The target is a carrier domain-containing protein from Streptomyces, or possibly one domain of it. Its site is a patch of helices and adjoining loops, where leucines and valines lie among serines and charged side chains.

Target sequence: MEPNEVSTESTESPESTHDEQMAGRLASATPEEREDLLRDLVLRRSREILERPELDEDGNFLENGLSSLNALQLSKTLMGDTGVEAPLVAIVEHPTPTLLGKYLAEAYEVEAE

Starting minibinder sequence: SLDRSEYFRRRQEIFRRLFRVFQNGEIDEEAVRRLERDFEDFAREGYPLFPDADEDDEDYELWRFLIPQIRRMIDVLRRRLRRAR

The two are predicted to dock like this:
């Protein structure tokens, strides 16, 4: 369709571009699409931060190496990606990508008010 | 100056215990009280390990930032205990 806007997915830092892309995608998504996007986002970020590419969407963060340090990193990264509050307590209460993605989707709806 | 690596191991131990208490559907009051006591000791013992740390010390920033977050988690658990009663 428009191959030109993807001239080359650069090897530049993915973090420098993800905020704009994710924010726009979340804003234009339906509630169901938003939950899926957020679950997939959490899964991708968790795999990166925990260094566990085998983590699946129902994998428990603690069982997959979550520490206080990388939990804080995950918290900061998700807040930057989504604009939604994701403190450590939210991560602990929703300890899988599926659960945390659902929390973020619900929180996104509330904060949009 | 004390052994920071041992302190960081204790930090992870407390975090892991706290995480597991949150995952349980049934909140054990004795487990929460013991965890709170161990956290208070941990927080108190860590303060002297960073007496000369400045804001550029990454370990100091993490310690300083994590303490209130962990305390908030414990406060949530305590509120849940009151509601369960």
């Amino acid at each position: 369709m428009e191959p030109n806007e993807v001239s080359t997915e650069s090897t530049e830092s993915p973090e420098s571009t993800h905020d704009e892309q994710m924010a726009g995608r979340l804003a234009s998504a339906t509630p169901e699409e938003r939950e899926d996007l957020l679950r997939d986002l959490v899964l991708r970020r968790s795999r990166e931060i925990l260094e566990r590419p085998e983590l699946d969407e129902d994998g428990n963060f603690l069982e997959n190496g979550l520490s206080s340090l990388n939990a804080l990193q995950l918290s900061k990264t998700l807040m930057g990606d989504t604009g939604v509050e994701a403190p450590l307590v939210a991560i602990v209460e929703h300890p899988t990508p599926t659960l945390l993605g659902k929390y973020l989707a619900e929180a996104y709806e509330v904060e949009a008010e | 100056s004390l052994d920071r690596s041992e302190y960081f191991r204790r930090r992870q131990e407390i975090f892991r215990r706290l995480f597991r208490v949150f995952q349980n559907g049934e909140i054990d009051e004795e487990a929460v009280r013991r965890l709170e006591r161990d956290f208070e000791d941990f927080a108190r013992e860590g303060y002297p390990l960073f007496p000369d740390a400045d804001e550029d010390d990454e370990d100091y920033e993490l310690w300083r930032f994590l303490i209130p977050q962990i305390r908030r988690m414990i406060d949530v658990l305590r509120r849940r205990l009151r509601r369960a009663r």

Every structure and every effect on binding described here is computed rather than measured.

The binder meets the site with its first and third helices. Each variant is made from the best design so far, called the parent, and compared with it.

Binder Gln12, in the first helix, hydrogen-bonds to the backbone of target Leu66 and Ser68 and touches Ser67, while binder Trp63, in the third, has no lasting target contact. Would Gln12 to Glu with Trp63 to Tyr strengthen the modelled grip?

Yes, predicted binding strengthens, and both edits are kept. Glu12 hydrogen-bonds to both the backbone and side chain of target Ser68, Tyr63 stays out of contact, and binder Arg16 eases away from target Leu62. A carboxylate accepts hydrogen bonds well and plausibly suits this serine, although neither edit is tested alone.

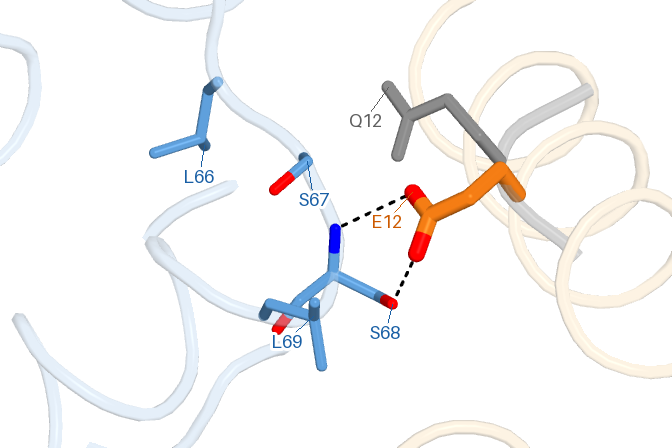
Gln12 to Glu beside target Leu66, Ser67, Ser68 and Leu69, with the old side chain gray, the new one orange and target residues blue. Throughout, dashed lines are the polar contacts of just the one model drawn; some don't hold up in repeat predictions, and the text doesn't count them.

Binder Arg11, in the first helix, hydrogen-bonds to target Ser68 and rests on Leu69, while binder Phe65, in the third, grazes target Leu72. After Arg11 to Tyr and Phe65 to Tyr, is the binder expected to attach better?

No, it is predicted to attach far less well. Tyr11 touches target Ser68 without the hydrogen bond, and Tyr65 settles against target Leu72. One or both bulky rings may fit poorly, but the contacts do not explain so large a loss.

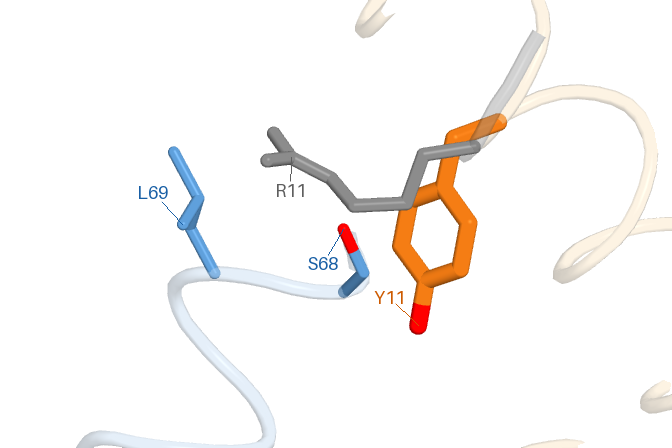
Arg11 to Tyr beside target Ser68 and Leu69.

Binder Phe19, in the first helix, lies among target Phe61, Leu62, Leu66, Val92 and Pro95. The binder's own Leu66, in the third, meets target Ser68 and Leu72. Does predicted binding go down after Phe19 to Tyr and Leu66 to Arg?

Yes, it falls steeply in the model, and the binder can no longer be placed reliably. Both edits bring polar groups to largely nonpolar contacts, so the cost of burying a hydroxyl or a charge is a possible cause.

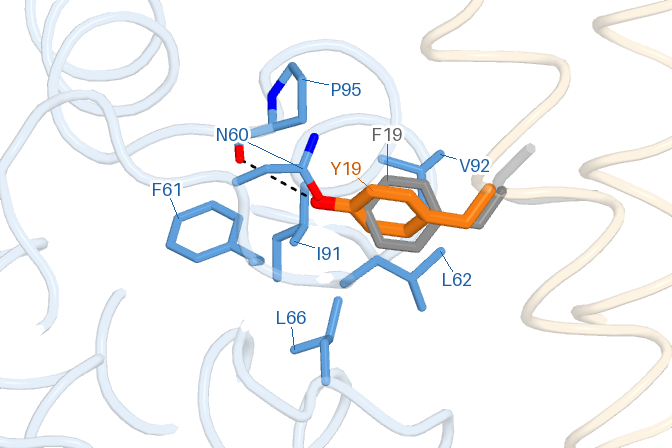
Phe19 to Tyr with target Phe61, Leu62, Leu66, Val92, Pro95 and their neighbors.

Binder Val76, in the third helix, rests against target Val89. Does Val76 to Thr push the predicted affinity up or down?

Neither direction, it seems, and the parent stays. Thr76 still touches target Val89. Threonine has nearly the shape of valine, and this spot apparently tolerates its hydroxyl.

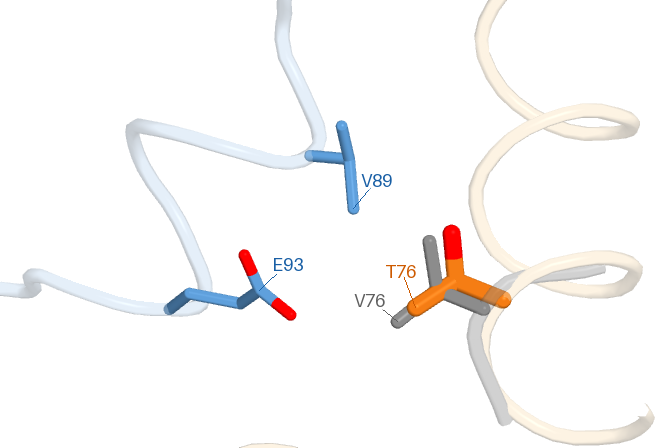
Val76 to Thr beside target Val89 and Glu93.

Binder Phe19 covers the target's nonpolar patch around Leu62 and Val92. A turn away, binder Gln23 brushes target Asn60 and Leu62, while binder Val76 meets target Val89. Are Phe19 to Tyr, Gln23 to Met and Val76 to Pro likely to hurt the interaction?

Yes, they are predicted to hurt it badly. Tyr19 keeps most of the patch but loses target Phe61, Met23 leans on target Asn60, and Pro76 loses target Val89. Proline lacks the backbone hydrogen that a helix needs, so it may distort the third helix. Tyrosine at 19 is also suspect, having now appeared in two large losses.

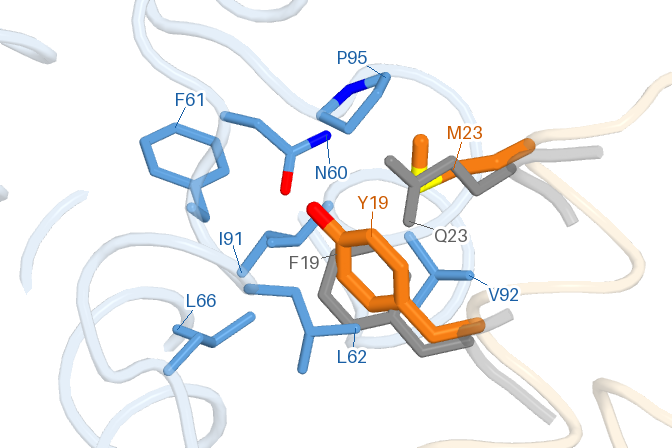
Phe19 to Tyr and Gln23 to Met with target residues including Asn60, Phe61, Leu62 and Val92.

Binder Arg11 and Glu12 both hydrogen-bond to target Ser68, and Phe22, farther along their helix, covers target Val89, Val92 and Glu93. What is the computed verdict on Arg11 to Val, Glu12 to Lys and Phe22 to Met?

Strongly unfavorable: predicted binding is much weaker, with no dependable arrangement of the complex. Lysine cannot accept hydrogen bonds as glutamate does, and methionine lacks the ring's broad face. Either could matter, but the three edits cannot be separated.

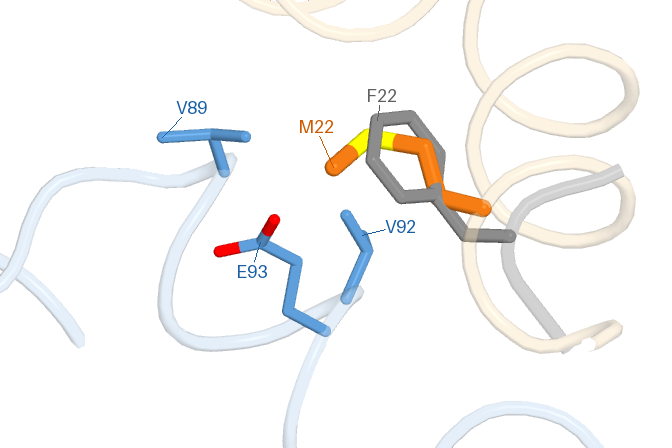
Phe22 to Met, with the variant laid onto the parent's pose, beside target Val89, Val92 and Glu93.

Binder Leu62, in the third helix, touches target Leu69. Would Leu62 to Asp strengthen the modelled grip?

Yes, predicted binding strengthens, and this variant becomes the parent. Asp62 still touches target Leu69, and binder Phe65 now sits against target Leu72. The gain belongs to this single edit, yet no new salt bridge or hydrogen bond to the target explains it. Perhaps the smaller side chain lets the helix settle closer.

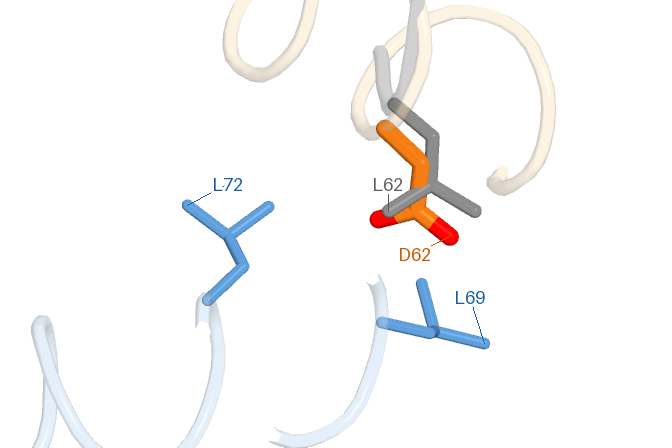
Leu62 to Asp beside target Leu69 and Leu72.

Binder Glu12 holds target Ser68, and binder Asp62 touches target Leu69. Phe15, in the binder's first helix, spans target Leu66, Ser67, Ser68 and Val92. After Glu12 to Asp, Phe15 to Tyr and Asp62 to Leu, is attachment expected to improve?

No, predicted attachment is far poorer, and the binder's placement becomes uncertain. Restoring leucine undoes an earlier gain. In addition, Asp12 may be too short to reach the serine, and Tyr15 may lack room for its hydroxyl.

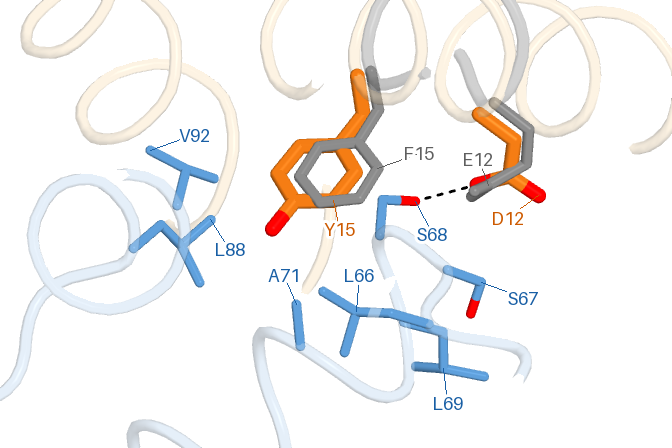
Phe15 to Tyr and Glu12 to Asp with target residues including Leu66, Ser67, Ser68 and Val92.

In the binder's first helix, Arg16 skims target Leu62 and Phe22 covers target Val89, Val92 and Glu93. In its third, Asp62 meets target Leu69. Does predicted binding go down after Arg16 to Lys, Phe22 to Leu and Asp62 to Arg?

Yes, it goes down in the model. Lys16 rests on target Leu62 and Arg62 on target Leu69, but Leu22 reaches only target Val92, and binder Phe65 leaves target Leu72. Reduced coverage at 22 and removal of the favorable aspartate are both reasonable explanations.

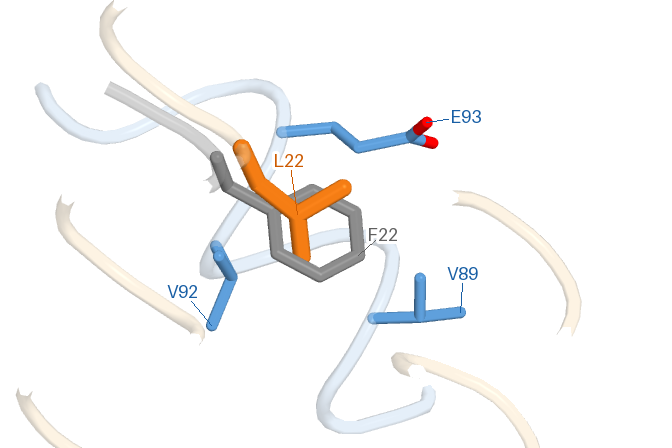
Phe22 to Leu beside target Val89, Val92 and Glu93.

Binder Phe15 lies across target Leu66 through Ser68, binder Phe22 lies across target Val89 and Glu93, and both touch target Val92. Do Phe15 to Gln and Phe22 to Met push the predicted affinity up or down?

Far down, and the modelled complex is too uncertain to show new contacts. Removing two rings at once, one for a polar amide, probably strips away much of the nonpolar surface that seats the first helix.

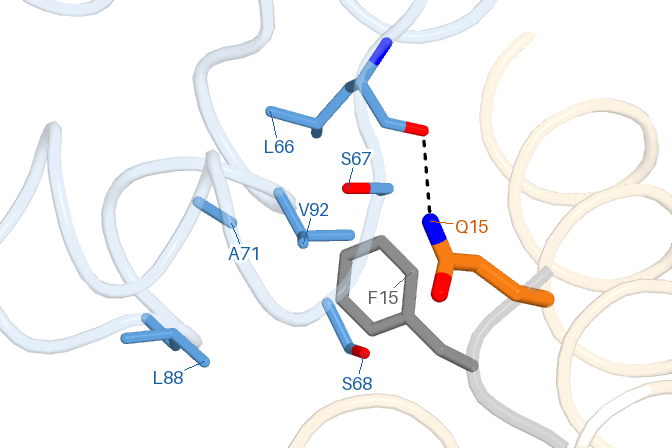
Phe15 to Gln with target Leu66, Ser67, Ser68, Ala71, Leu88 and Val92.

Binder Phe19 touches target Leu62, Leu66, Val92 and Pro95, next to binder Phe22 on target Val89, Val92 and Glu93. Are Phe19 to Asn and Phe22 to Met likely to hurt the interaction?

Yes, they are predicted to hurt it. Asn19 retains only target Leu62 and Val92, and Met22 loses target Val89. An amide is probably a poor partner for these greasy side chains, and methionine, like leucine, covers less than the ring at 22.

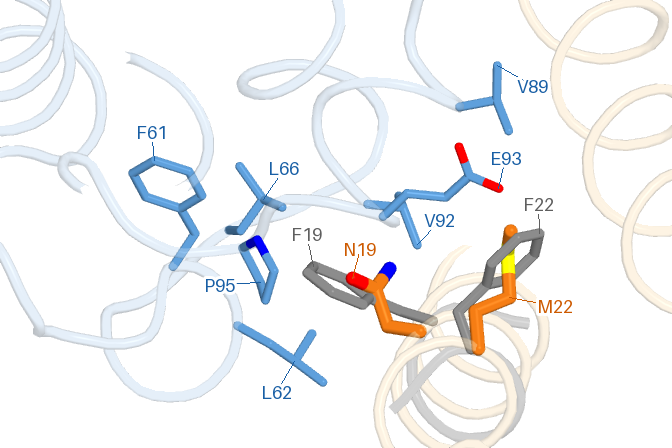
Phe19 to Asn and Phe22 to Met with target residues including Leu62, Val89, Val92 and Glu93.

Binder Leu66 sits against target Ser68 and Leu72. What is the computed verdict on Leu66 to Ile?

Indifferent: predicted binding shows no real change, so leucine stays. Ile66 keeps both contacts and adds target Leu69. The two equally sized nonpolar side chains appear interchangeable here, and an extra contact need not bring a gain.

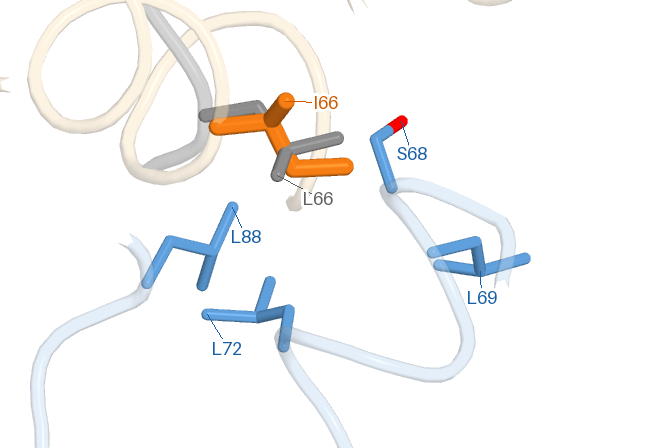
Leu66 to Ile beside target Ser68, Leu69, Leu72 and Leu88.

Binder Phe15 spans target Leu66 through Ser68 and Val92, and binder Gln23 now hydrogen-bonds to target Asn60. Met73, in the binder's third helix, touches target Val89 and Val92. Would Phe15 to Ile, Gln23 to Trp and Met73 to Leu strengthen the modelled grip?

No, the predicted grip weakens greatly. Ile15 reaches only target Ser68, Trp23 lies on target Asn60 and Leu62 without the hydrogen bond, and Leu73 keeps both valines. Binder Phe19 also loses target Pro95, and binder Phe22 loses target Val89 and Glu93. This spread suggests that shrinking one side chain while enlarging another shifts the first helix.

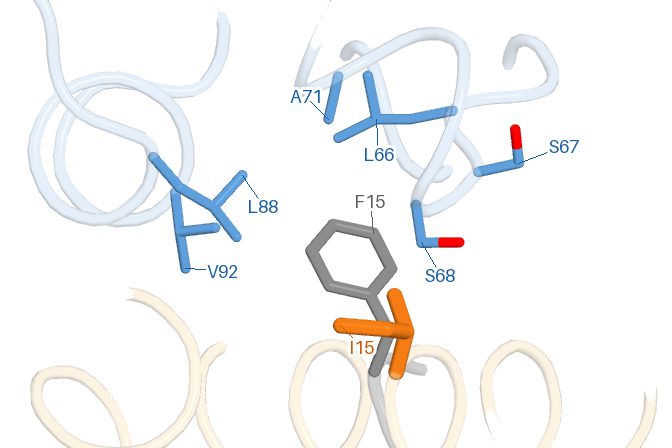
Phe15 to Ile with target Leu66, Ser67, Ser68, Ala71, Leu88 and Val92.

Binder Phe65 rests on target Leu72. After Phe65 to Gln, is the binder expected to attach better?

Yes, it is predicted to attach better, and the edit is carried forward. Gln65 keeps the contact with target Leu72 and adds a hydrogen bond to target Lys76. Glutamine likely suits this mixed surface because its carbon stem can lie on the leucine while its amide meets the lysine.

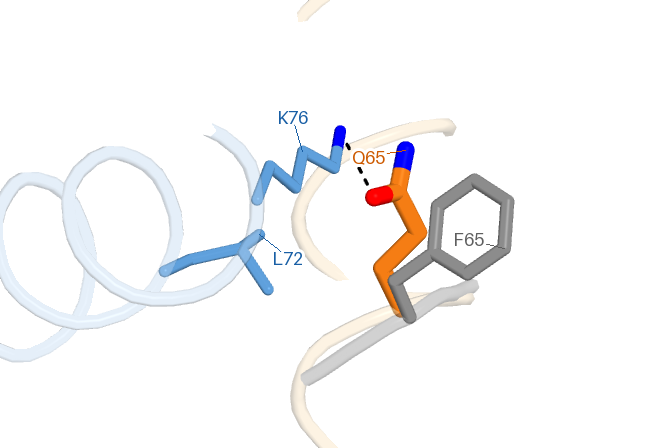
Phe65 to Gln beside target Leu72 and Lys76.

Binder Ile67, in the third helix, makes no consistent contact with the target. Does Ile67 to Val push the predicted affinity up or down?

Neither, it seems, and isoleucine stays. Val67 is likewise out of contact, so trimming one carbon probably changes little that the target encounters.

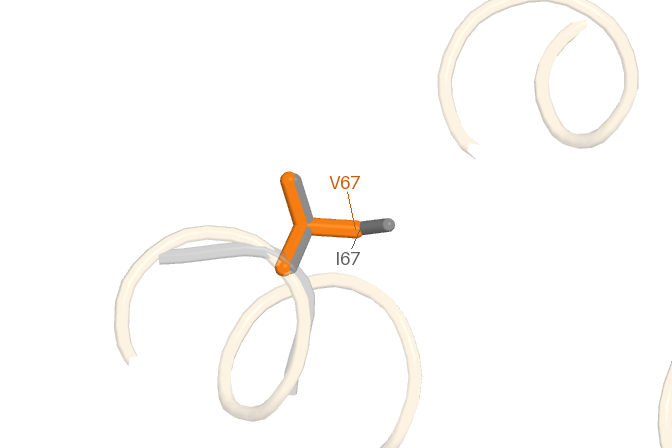
Ile67 to Val, with no target residue close enough to be drawn.

Binder Arg11 hydrogen-bonds to target Ser68 and touches Leu69. Arg72, in the binder's third helix, forms a salt bridge with target Glu85 and lies on Pro87. Are Arg11 to His and Arg72 to Ala likely to hurt the interaction?

Yes, the predicted interaction suffers. His11 only grazes target Ser68, and Ala72 loses both partners. Giving up the salt bridge is a plausible cost, though its share cannot be separated from that of the histidine.

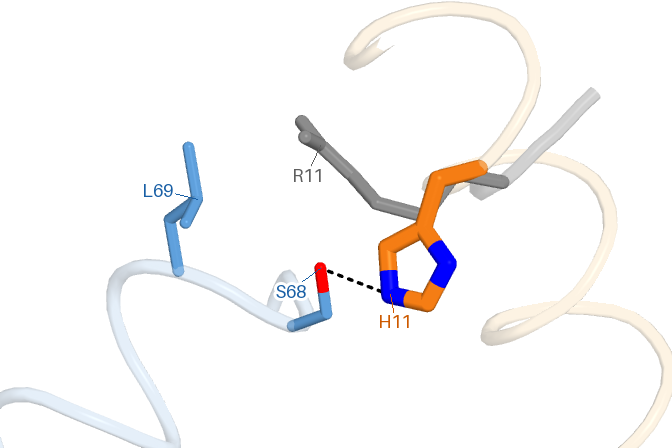
Arg11 to His beside target Ser68 and Leu69.

Binder Arg11 meets target Ser68 and Leu69, binder Phe19 sits among target Phe61, Leu62, Leu66, Val92 and Pro95, and binder Val76 touches target Val89. Does predicted binding go down after Arg11 to Gly, Phe19 to Val and Val76 to Thr?

No, it goes up in the model, and all three edits are kept. Gly11 has no stable contact, Val19 retains target Leu62 and Val92, and Thr76 retains target Val89. Binder Phe15 trades target Leu66 for Leu88, and binder Gln65 draws against target Lys76. Binder Gln23 loses its bond to target Asn60, and binder Leu66 leaves target Ser68.

Smaller side chains may let the binder reseat itself, though the contacts do not clearly explain the gain. Thr76 alone was neutral in an earlier parent, which points toward positions 11 and 19 without separating them. Arg11 proves dispensable here, so its missing hydrogen bond is a doubtful explanation for earlier losses.

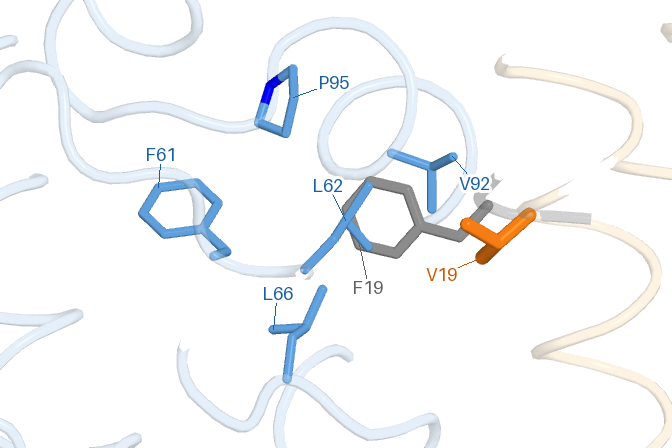
Phe19 to Val with target Phe61, Leu62, Leu66, Val92 and Pro95.

This variant is the best overall, predicted to bind far better than the start and with a confidently modelled interface. It carries Arg11 to Gly, Gln12 to Glu, Phe19 to Val, Leu62 to Asp, Trp63 to Tyr, Phe65 to Gln and Val76 to Thr.

Final sequence: SLDRSEYFRRGEEIFRRLVRVFQNGEIDEEAVRRLERDFEDFAREGYPLFPDADEDDEDYEDYRQLIPQIRRMIDTLRRRLRRAR

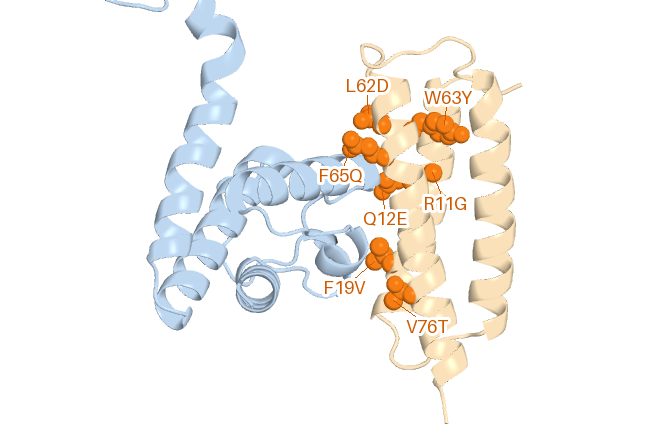
The whole final complex, with the target pale blue, the binder pale orange and side chains that differ from the start as orange spheres.

The predictions favor a nonpolar center, with binder Phe15, Val19, Phe22 and Met73 gathered around target Val92 and extending to target Leu62, Leu88 and Val89. Every variant replacing Phe15 or Phe22 fares worse, although always alongside other edits. Binder position 19 accepts a smaller nonpolar side chain, 66 takes leucine or isoleucine, and 76 takes valine or threonine.

Around that center they favor polar side chains. Binder Asp62, beside target Leu69, and binder Gln65, bonded to target Lys76, have the clearest support, since each helps alone. The best model also pairs binder Glu12 with target Ser68, binder Arg16 and Gln69 with the backbone of target Leu66 and Leu88, and binder Arg72 and Arg80 with target Glu85 and Glu93. On the less certain evidence of combined edits, the predictions disfavor rings at binder position 11, lysine or aspartate at 12, tyrosine or asparagine at 19, arginine at 62 or 66, alanine at 72 and proline at 76.